# A nanobody against a Streptomyces maturation protease

A tryptophan on a strand marks this site, with a glutamate and an arginine to one side and a short helix nearby. The target is the nickel-type superoxide dismutase maturation protease of an unclassified Streptomyces, or possibly one domain of it.

Target: MVENRRPRKQFGVVEVTGPSMTPTLNHGDQVLVRYGAGIRPGDVVVLRHPFQQDLLVIKRAVERRPGGCWWVLGDNPYNETGDSTVYGPVPDELVLATAVLRFRPREEHQRSLRARLSWAVSALRPLWADASASSRLRAR

Starting nanobody: QVQLVESGGGLVQVGGSLRLSCVVSGSTLSNYAIGWYRQAPGKRREMVADITVRGTTYYAGSVKGRFTISRDNAKKTSYLQMNNVKPEDTGVYYCRLFGSYGYWGQGTQVTVSS

The two are predicted to dock like this:
């Protein structure tokens, strides 16, 4: 009938490249992702680029669209993001995982005790669904 | 400050046609995808049409084949051509920008009468 287990461990780690999710995710951040989880509005997701499906991208699933699709956006208000504004809604089969947690590697210039403590406090950040994180909906 | 102003709404007979406009001020249009939405009284606002930065269009099933979304970046304007309108097309129509900043217009009323 219905299989409720995945053949793999359900988790993975991906490295962020590029600026499209800044400030939520910076270039070089490592992101713990959960495969097969249900997707809610506001989730950060890993997906296959609709026109280049060997390319993985990280975007925020902002709105559900009819036909089993998501409208996805990058969080960076200042950069071209390569999201649904360019390629339109993304079918569910191309959305692979939800992001759960990001880990931000220590910068090499952080040598003082204060810098190390500041890094330790900020290094891990949960990425739970946050409908307000799409501040690109800020117009009222 | 970015503002969106819809216009072109009004009364239209079943089977008729109407063209809505959305004029954007305070920003360039070229970096935004544009959506049109509608809201009937007592119902949730629903997507009608999207047009991407490159001009690819997507439609709700209820309007596909009857409505056409377009954009003119030089005039900072999006259009929604509504053909063969039906009573269920009645509602307030809003335009919305998707991009680095998200914005909504104030809406324009469309009423379809028999």
């Amino acid at each position: 009938m219905v299989e409720n287990r995945r053949p793999r461990k359900q988790f993975g780690v991906v490295e962020v490249t590029g600026p499209s999710m800044t400030p939520t995710l910076n270039h070089g951040d490592q992101v713990l992702v959960r495969y097969g989880a249900g997707i809610r509005p506001g989730d950060v997701v890993v997906l296959r680029h609709p026109f280049q499906q060997d390319l993985l991208v990280i975007k925020r699933a902002v709105e559900r669209r009819p036909g089993g699709c998501w409208w996805v956006l990058g969080d960076n208000p200042y950069n071209e993001t390569g999201d649904s504004t360019v390629y339109g809604p993304v079918p569910d089969e191309l959305v692979l995982a939800t992001a759960v947690l990001r880990f931000r590697p220590r910068e090499e210039h952080q040598r003082s005790l204060r810098a190390r403590l500041s890094w330790a406090v900020s290094a891990l950040r949960p990425l739970w669904a946050d409908a307000s994180a799409s501040s690109r909906l800020r117009a009222r | 400050q970015v503002q969106l102003v819809e216009s072109g709404g009004g009364l239209v007979q079943v089977g008729g046609s109407l063209r809505l406009s959305c004029v954007v001020s305070g920003s360039t249009l070229s970096n935004y995808a544009i959506g049109w939405y509608r809201q009937a009284p007592g119902k949730r606002r629903e997507m009608v049409a999207d047009i991407t930065v490159r001009g690819t269009t997507y439609y709700a099933g209820s309007v596909k084949g009857r409505f056409t979304i377009s954009r003119d970046n030089a005039k900072k304007t999006s259009y929604l051509q509504m053909n063969n309108v039906k009573p269920e097309d009645t509602g307030v129509y809003y335009c919305r920008l998707f991009g680095s900043y998200g914005y909504w217009g104030q809406g324009t009323q469309v009423t379809v009468s028999s």

All structures and binding outcomes here are computational predictions, and none has been measured. Numbering is sequential along each chain. Every change is to the nanobody, and each candidate is built on the running best and compared with it.

## The CDR loops along the site's edges

Problem: How does Tyr58→Leu/Ser100→Lys, in CDR2 and CDR3, fare?

Solution: It scores far below the starting design and has no reliable pose. Tyr58 hydrogen-bonds to the backbone of target Tyr87 and rests against Gly88 and Pro89, while Ser100 bonds to target Pro77's backbone. Leucine lacks a hydroxyl and lysine is long and charged, so either could be responsible.

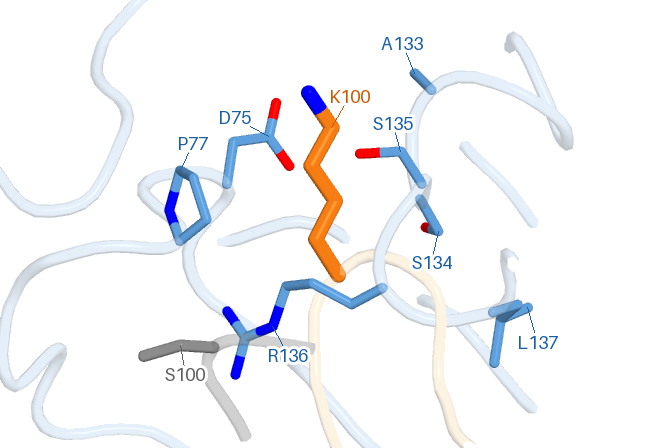
Ser100→Lys laid onto the earlier pose near target Asp75 and Pro77, with the old side chain gray, the new orange and the target blue. Throughout, dashed lines are the polar contacts of just the one model drawn; only those that persist from model to model count as bonds in the text.

Problem: What does Thr52→Met do in CDR2?

Solution: The candidate scores far below the running best, without a dependable pose. Compact Thr52 sits against target Val86, where a long methionine may not fit.

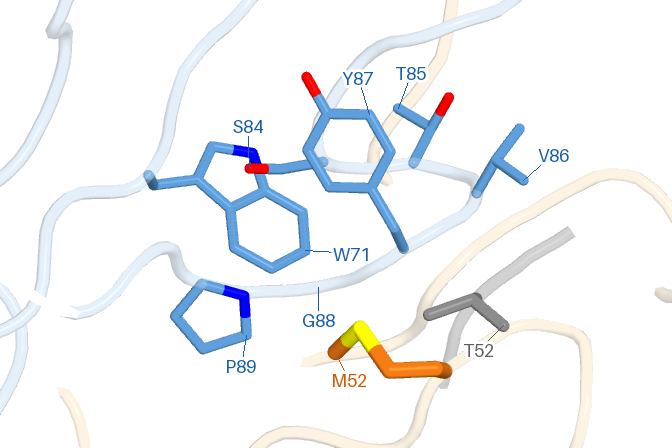
Thr52→Met beside target Trp71, Thr85 and Val86.

Problem: What follows from Ala33→Gly in CDR1?

Solution: This scores far below the running best, and its placement is uncertain. Glycine removes the methyl group that meets target Thr85 and may also loosen the loop.

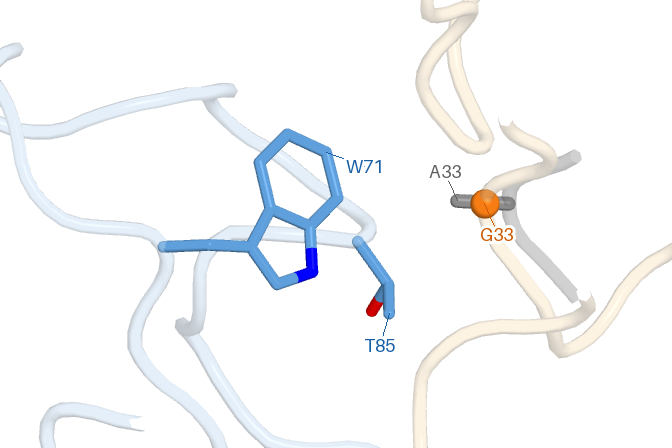
Ala33→Gly with target Trp71 and Thr85.

## CDR2 and the target's short helix

Problem: How does Arg54→Pro compare?

Solution: It scores above the starting design and becomes the running best. Arginine only grazes target Val86, whereas proline settles against it, plausibly matching a nonpolar surface while stiffening the loop. The gain comes despite losing Thr52's packing on Val86 and Gly102's backbone bond to target Arg136.

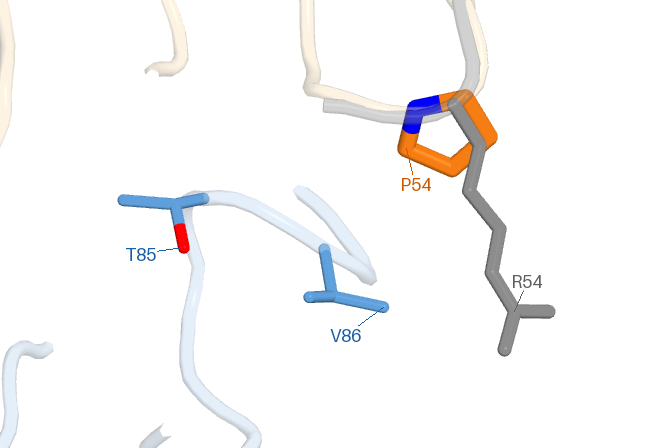
Arg54→Pro beside target Thr85 and Val86.

Problem: What happens with Val53→Asp?

Solution: It scores far below the running best. The backbone hydrogen bond to target Thr85 survives, so the likely cost is a poorly solvated charge replacing a nonpolar group. Elsewhere, Ala33 gains contact with target Trp71, and Trp104 leaves target Ala139.

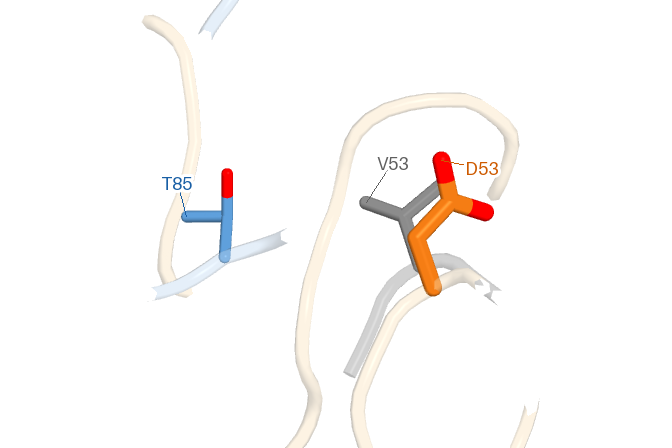
Val53→Asp next to target Thr85.

Problem: Where does Thr52→Gln land?

Solution: Far below the running best, with no trustworthy pose. Thr52 now lightly brushes target Trp71, Ser84, Thr85, Val86 and Gly88, surroundings that may be too tight for glutamine.

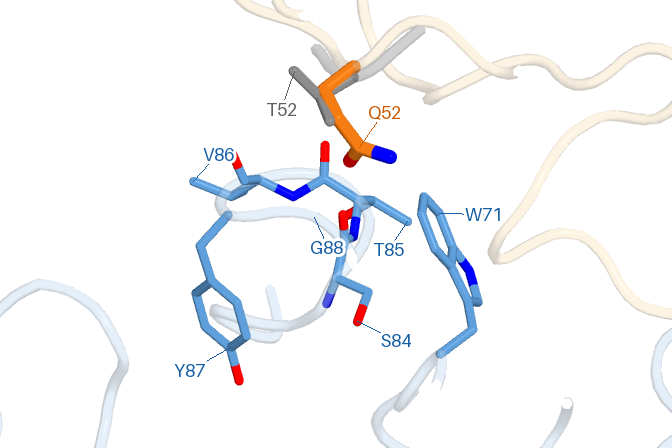
Thr52→Gln laid onto the earlier pose among target Trp71, Thr85 and Val86.

Problem: And the shorter amide, Thr52→Asn?

Solution: This also scores far below the running best and yields no clear pose. Asparagine is close to threonine in size, so bulk alone is an unlikely explanation. All three replacements lack threonine's branch next to the backbone, which may shape the loop.

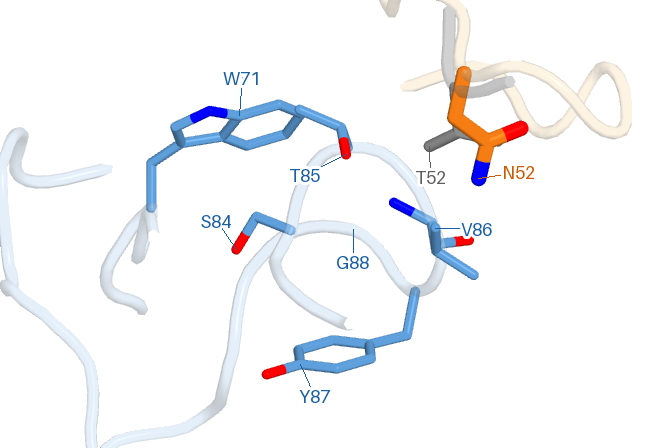
Thr52→Asn laid onto the earlier pose near target Trp71, Ser84 and Thr85.

## CDR3 and the target's C-terminal end

Problem: What is the effect of Arg96→Asn?

Solution: The candidate scores far below the running best. Arg96 forms a salt bridge with target Glu63, lies against Leu137 and bonds to its backbone. Short, neutral asparagine keeps none of this. The pose shifts and Phe98 moves from target Trp71 to Arg138, suggesting that the arginine anchors the loop.

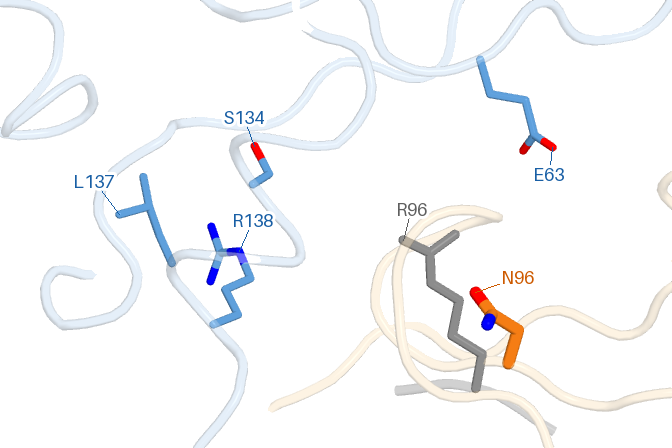
Arg96→Asn with target Glu63 and Leu137.

Problem: How does Pro54→Arg/Tyr101→Leu score?

Solution: Below the running best. The restored arginine gives up proline's contact with target Val86. Leu101 meets target Pro77, where tyrosine skimmed Arg136 to Arg138, and Arg96 loses its bond to target Leu137. Undoing the proline could explain the drop, leaving leucine's own effect unknown.

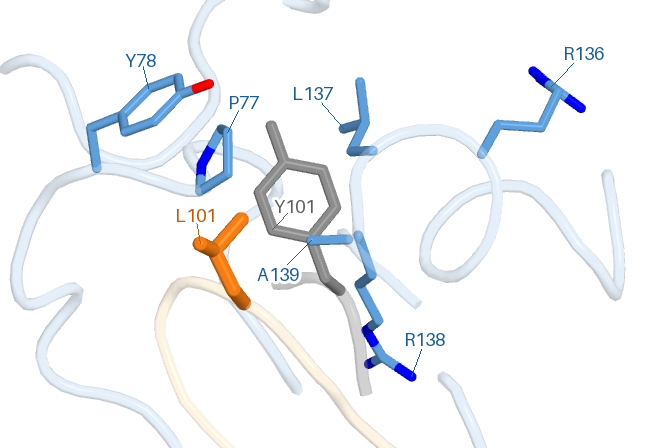
Tyr101→Leu among target Pro77, Tyr78 and Arg136.

## The loops facing target Thr85, Pro89 and Leu137

Problem: What comes of Tyr58→Gln/Tyr59→His in CDR2?

Solution: The pair scores far below the running best. Gln58 still reaches target Pro89 but no longer covers Gly88, and His59 loses tyrosine's faint touch on target Pro66. The missing ring at 58 is a plausible cause, though these changes are not separated.

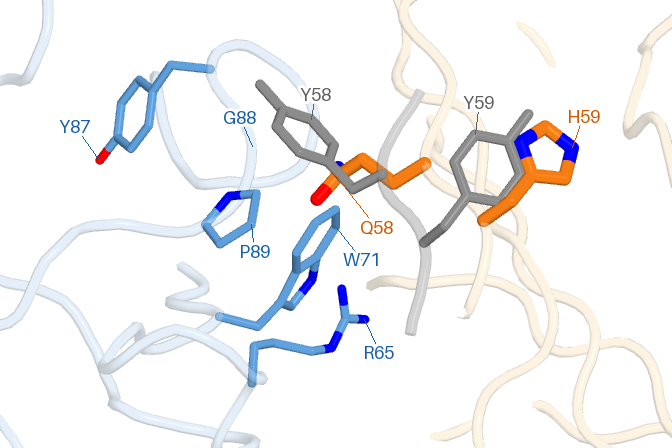
Tyr58→Gln/Tyr59→His near target Tyr87, Gly88 and Pro89.

Problem: How is Ala33→Ser received?

Solution: It scores far below the running best, with no settled pose. Serine puts a hydroxyl where alanine's methyl meets target Thr85. Together with the glycine result, this suggests a spot suited to a small nonpolar side chain.

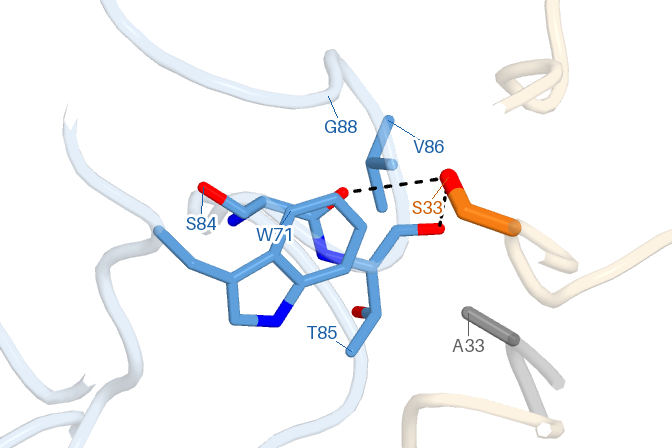
Ala33→Ser beside target Trp71 and Thr85.

Problem: What about Gly99→Ser in CDR3?

Solution: It scores above the running best and is carried forward. Glycine just grazes target Leu137, and serine adds only a light touch on Leu73. The contacts explain little, though serine may restrain a flexible loop.

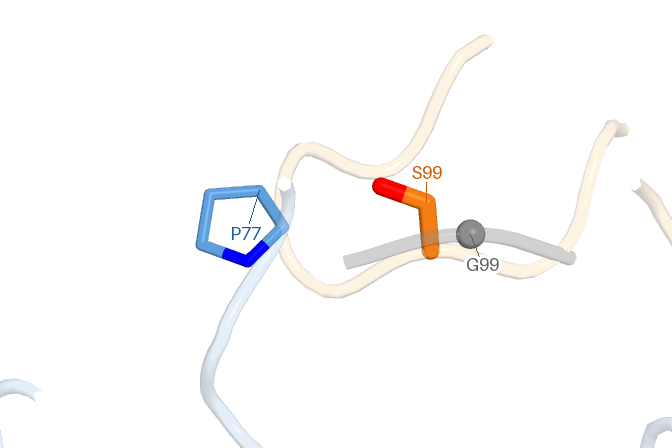
Gly99→Ser near target Pro77.

Problem: How does Tyr58→Arg perform?

Solution: It scores far below the running best, and no convincing pose emerges. Tyrosine's flat ring lies over target Gly88 and Pro89, a fit that flexible, charged arginine probably cannot reproduce. This single change supports the suspicion raised by the leucine and glutamine pairs.

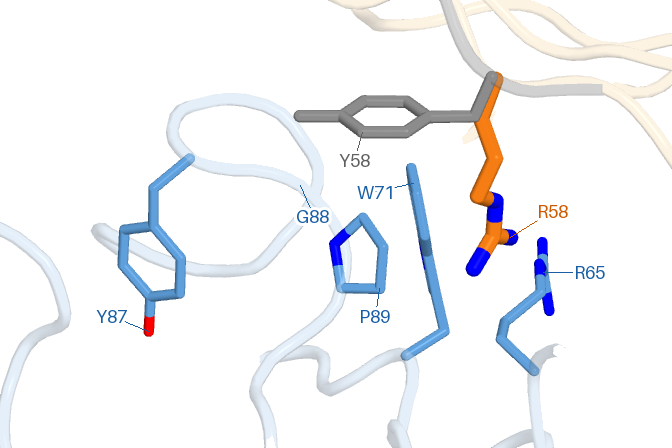
Tyr58→Arg laid onto the earlier pose by target Arg65, Gly88 and Pro89.

## Target Trp71 and its surroundings

Problem: What results from Thr52→Asn/Phe98→Tyr?

Solution: The combination scores far below the running best and cannot be placed reliably. It alters both the threonine beside the target's helix and the ring against target Trp71. Asn52 alone already caused a large drop, so this says little about Tyr98.

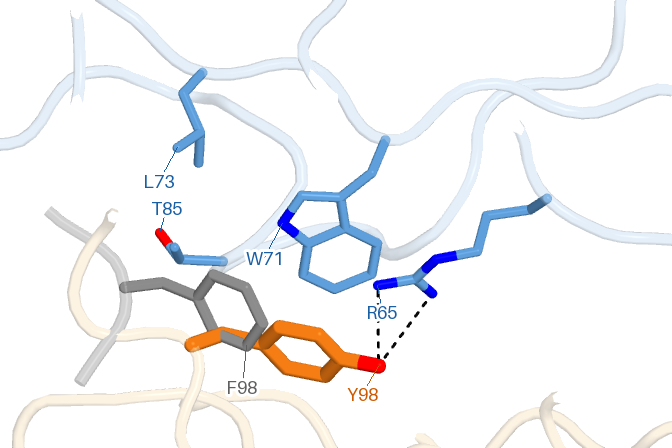
Phe98→Tyr with target Arg65, Trp71 and Leu73.

Problem: Where does Asp50→Phe, in CDR2, stand?

Solution: It scores far below the running best, lacking a credible pose. Asp50 pairs with target Arg65 in a salt bridge and sits against Trp71. Phenylalanine removes that charge and probably crowds the tryptophan.

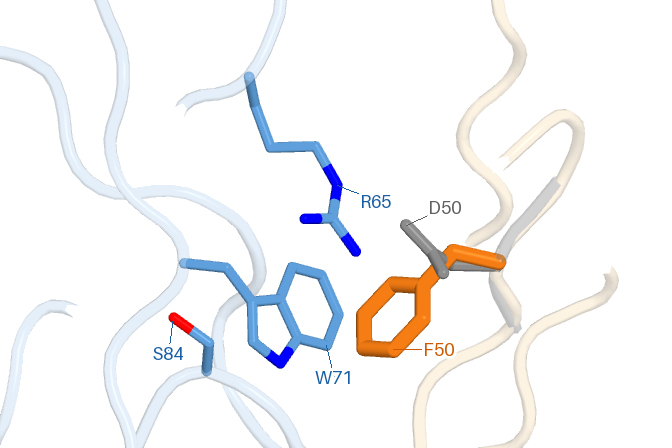
Asp50→Phe laid onto the earlier pose beside target Arg65 and Trp71.

Problem: What does Val53→Ile/Thr56→Met bring to CDR2?

Solution: It scores above the running best and takes its place. Ile53 keeps valine's backbone bond and packing with target Thr85. Met56 reaches target Phe51 and Tyr87, where threonine had no lasting contact. Arg96's bond to target Leu137 and Trp104's contact with target Ala139 disappear. Flexible, nonpolar methionine suits aromatic neighbours, but neither change can be credited alone.

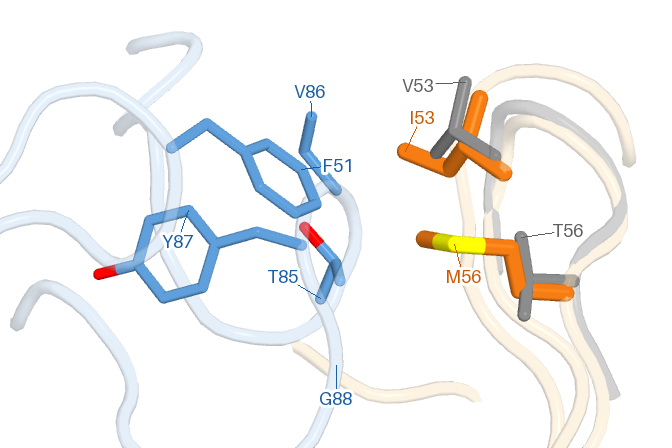
Val53→Ile/Thr56→Met with target Phe51, Thr85 and Tyr87.

Problem: How does Phe98→Tyr fare by itself?

Solution: It scores about level with the running best, so Phe98 stays. Tyrosine keeps the ring against target Trp71, adds contact with Leu73 and hydrogen-bonds to Arg65. That bond may only repay the cost of taking the hydroxyl out of water.

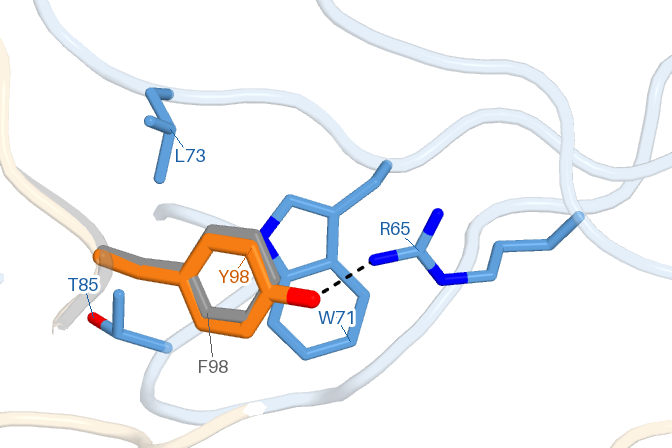
Phe98→Tyr among target Arg65, Trp71 and Leu73.

## The complete interface

The overall best carries Val53→Ile/Arg54→Pro/Thr56→Met/Gly99→Ser. It scores far above the start, with a moderately confident predicted interface.

Final nanobody: QVQLVESGGGLVQVGGSLRLSCVVSGSTLSNYAIGWYRQAPGKRREMVADITIPGMTYYAGSVKGRFTISRDNAKKTSYLQMNNVKPEDTGVYYCRLFSSYGYWGQGTQVTVSS

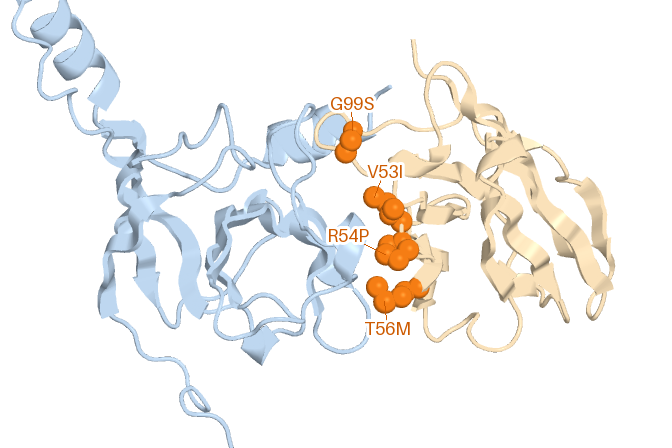
The final complex, with the target pale blue, the nanobody pale orange and the changed side chains as orange spheres.

The predictions favor complementary charges on the target's strands: nanobody Asp50 for target Arg65 and nanobody Arg96 for target Glu63. Framework Tyr37 hydrogen-bonds to both target residues, though it is never varied. Against target Trp71, either phenylalanine or tyrosine serves at nanobody position 98.

Around the target's short helix, they favor close, largely nonpolar fits. Nanobody Ala33, Thr52 and a branched hydrophobic residue at 53 meet Thr85, nanobody Pro54 meets Val86, and nanobody Tyr58 covers Gly88 and Pro89. Met56, supported only together with Ile53, extends the interface to target Phe51 and Tyr87. In CDR3, serine is preferred to glycine at 99.

The predictions argue against breaking either salt bridge, placing glycine or serine at 33, swapping Thr52 for methionine or an amide, putting aspartate at 53, or giving up the ring at 58.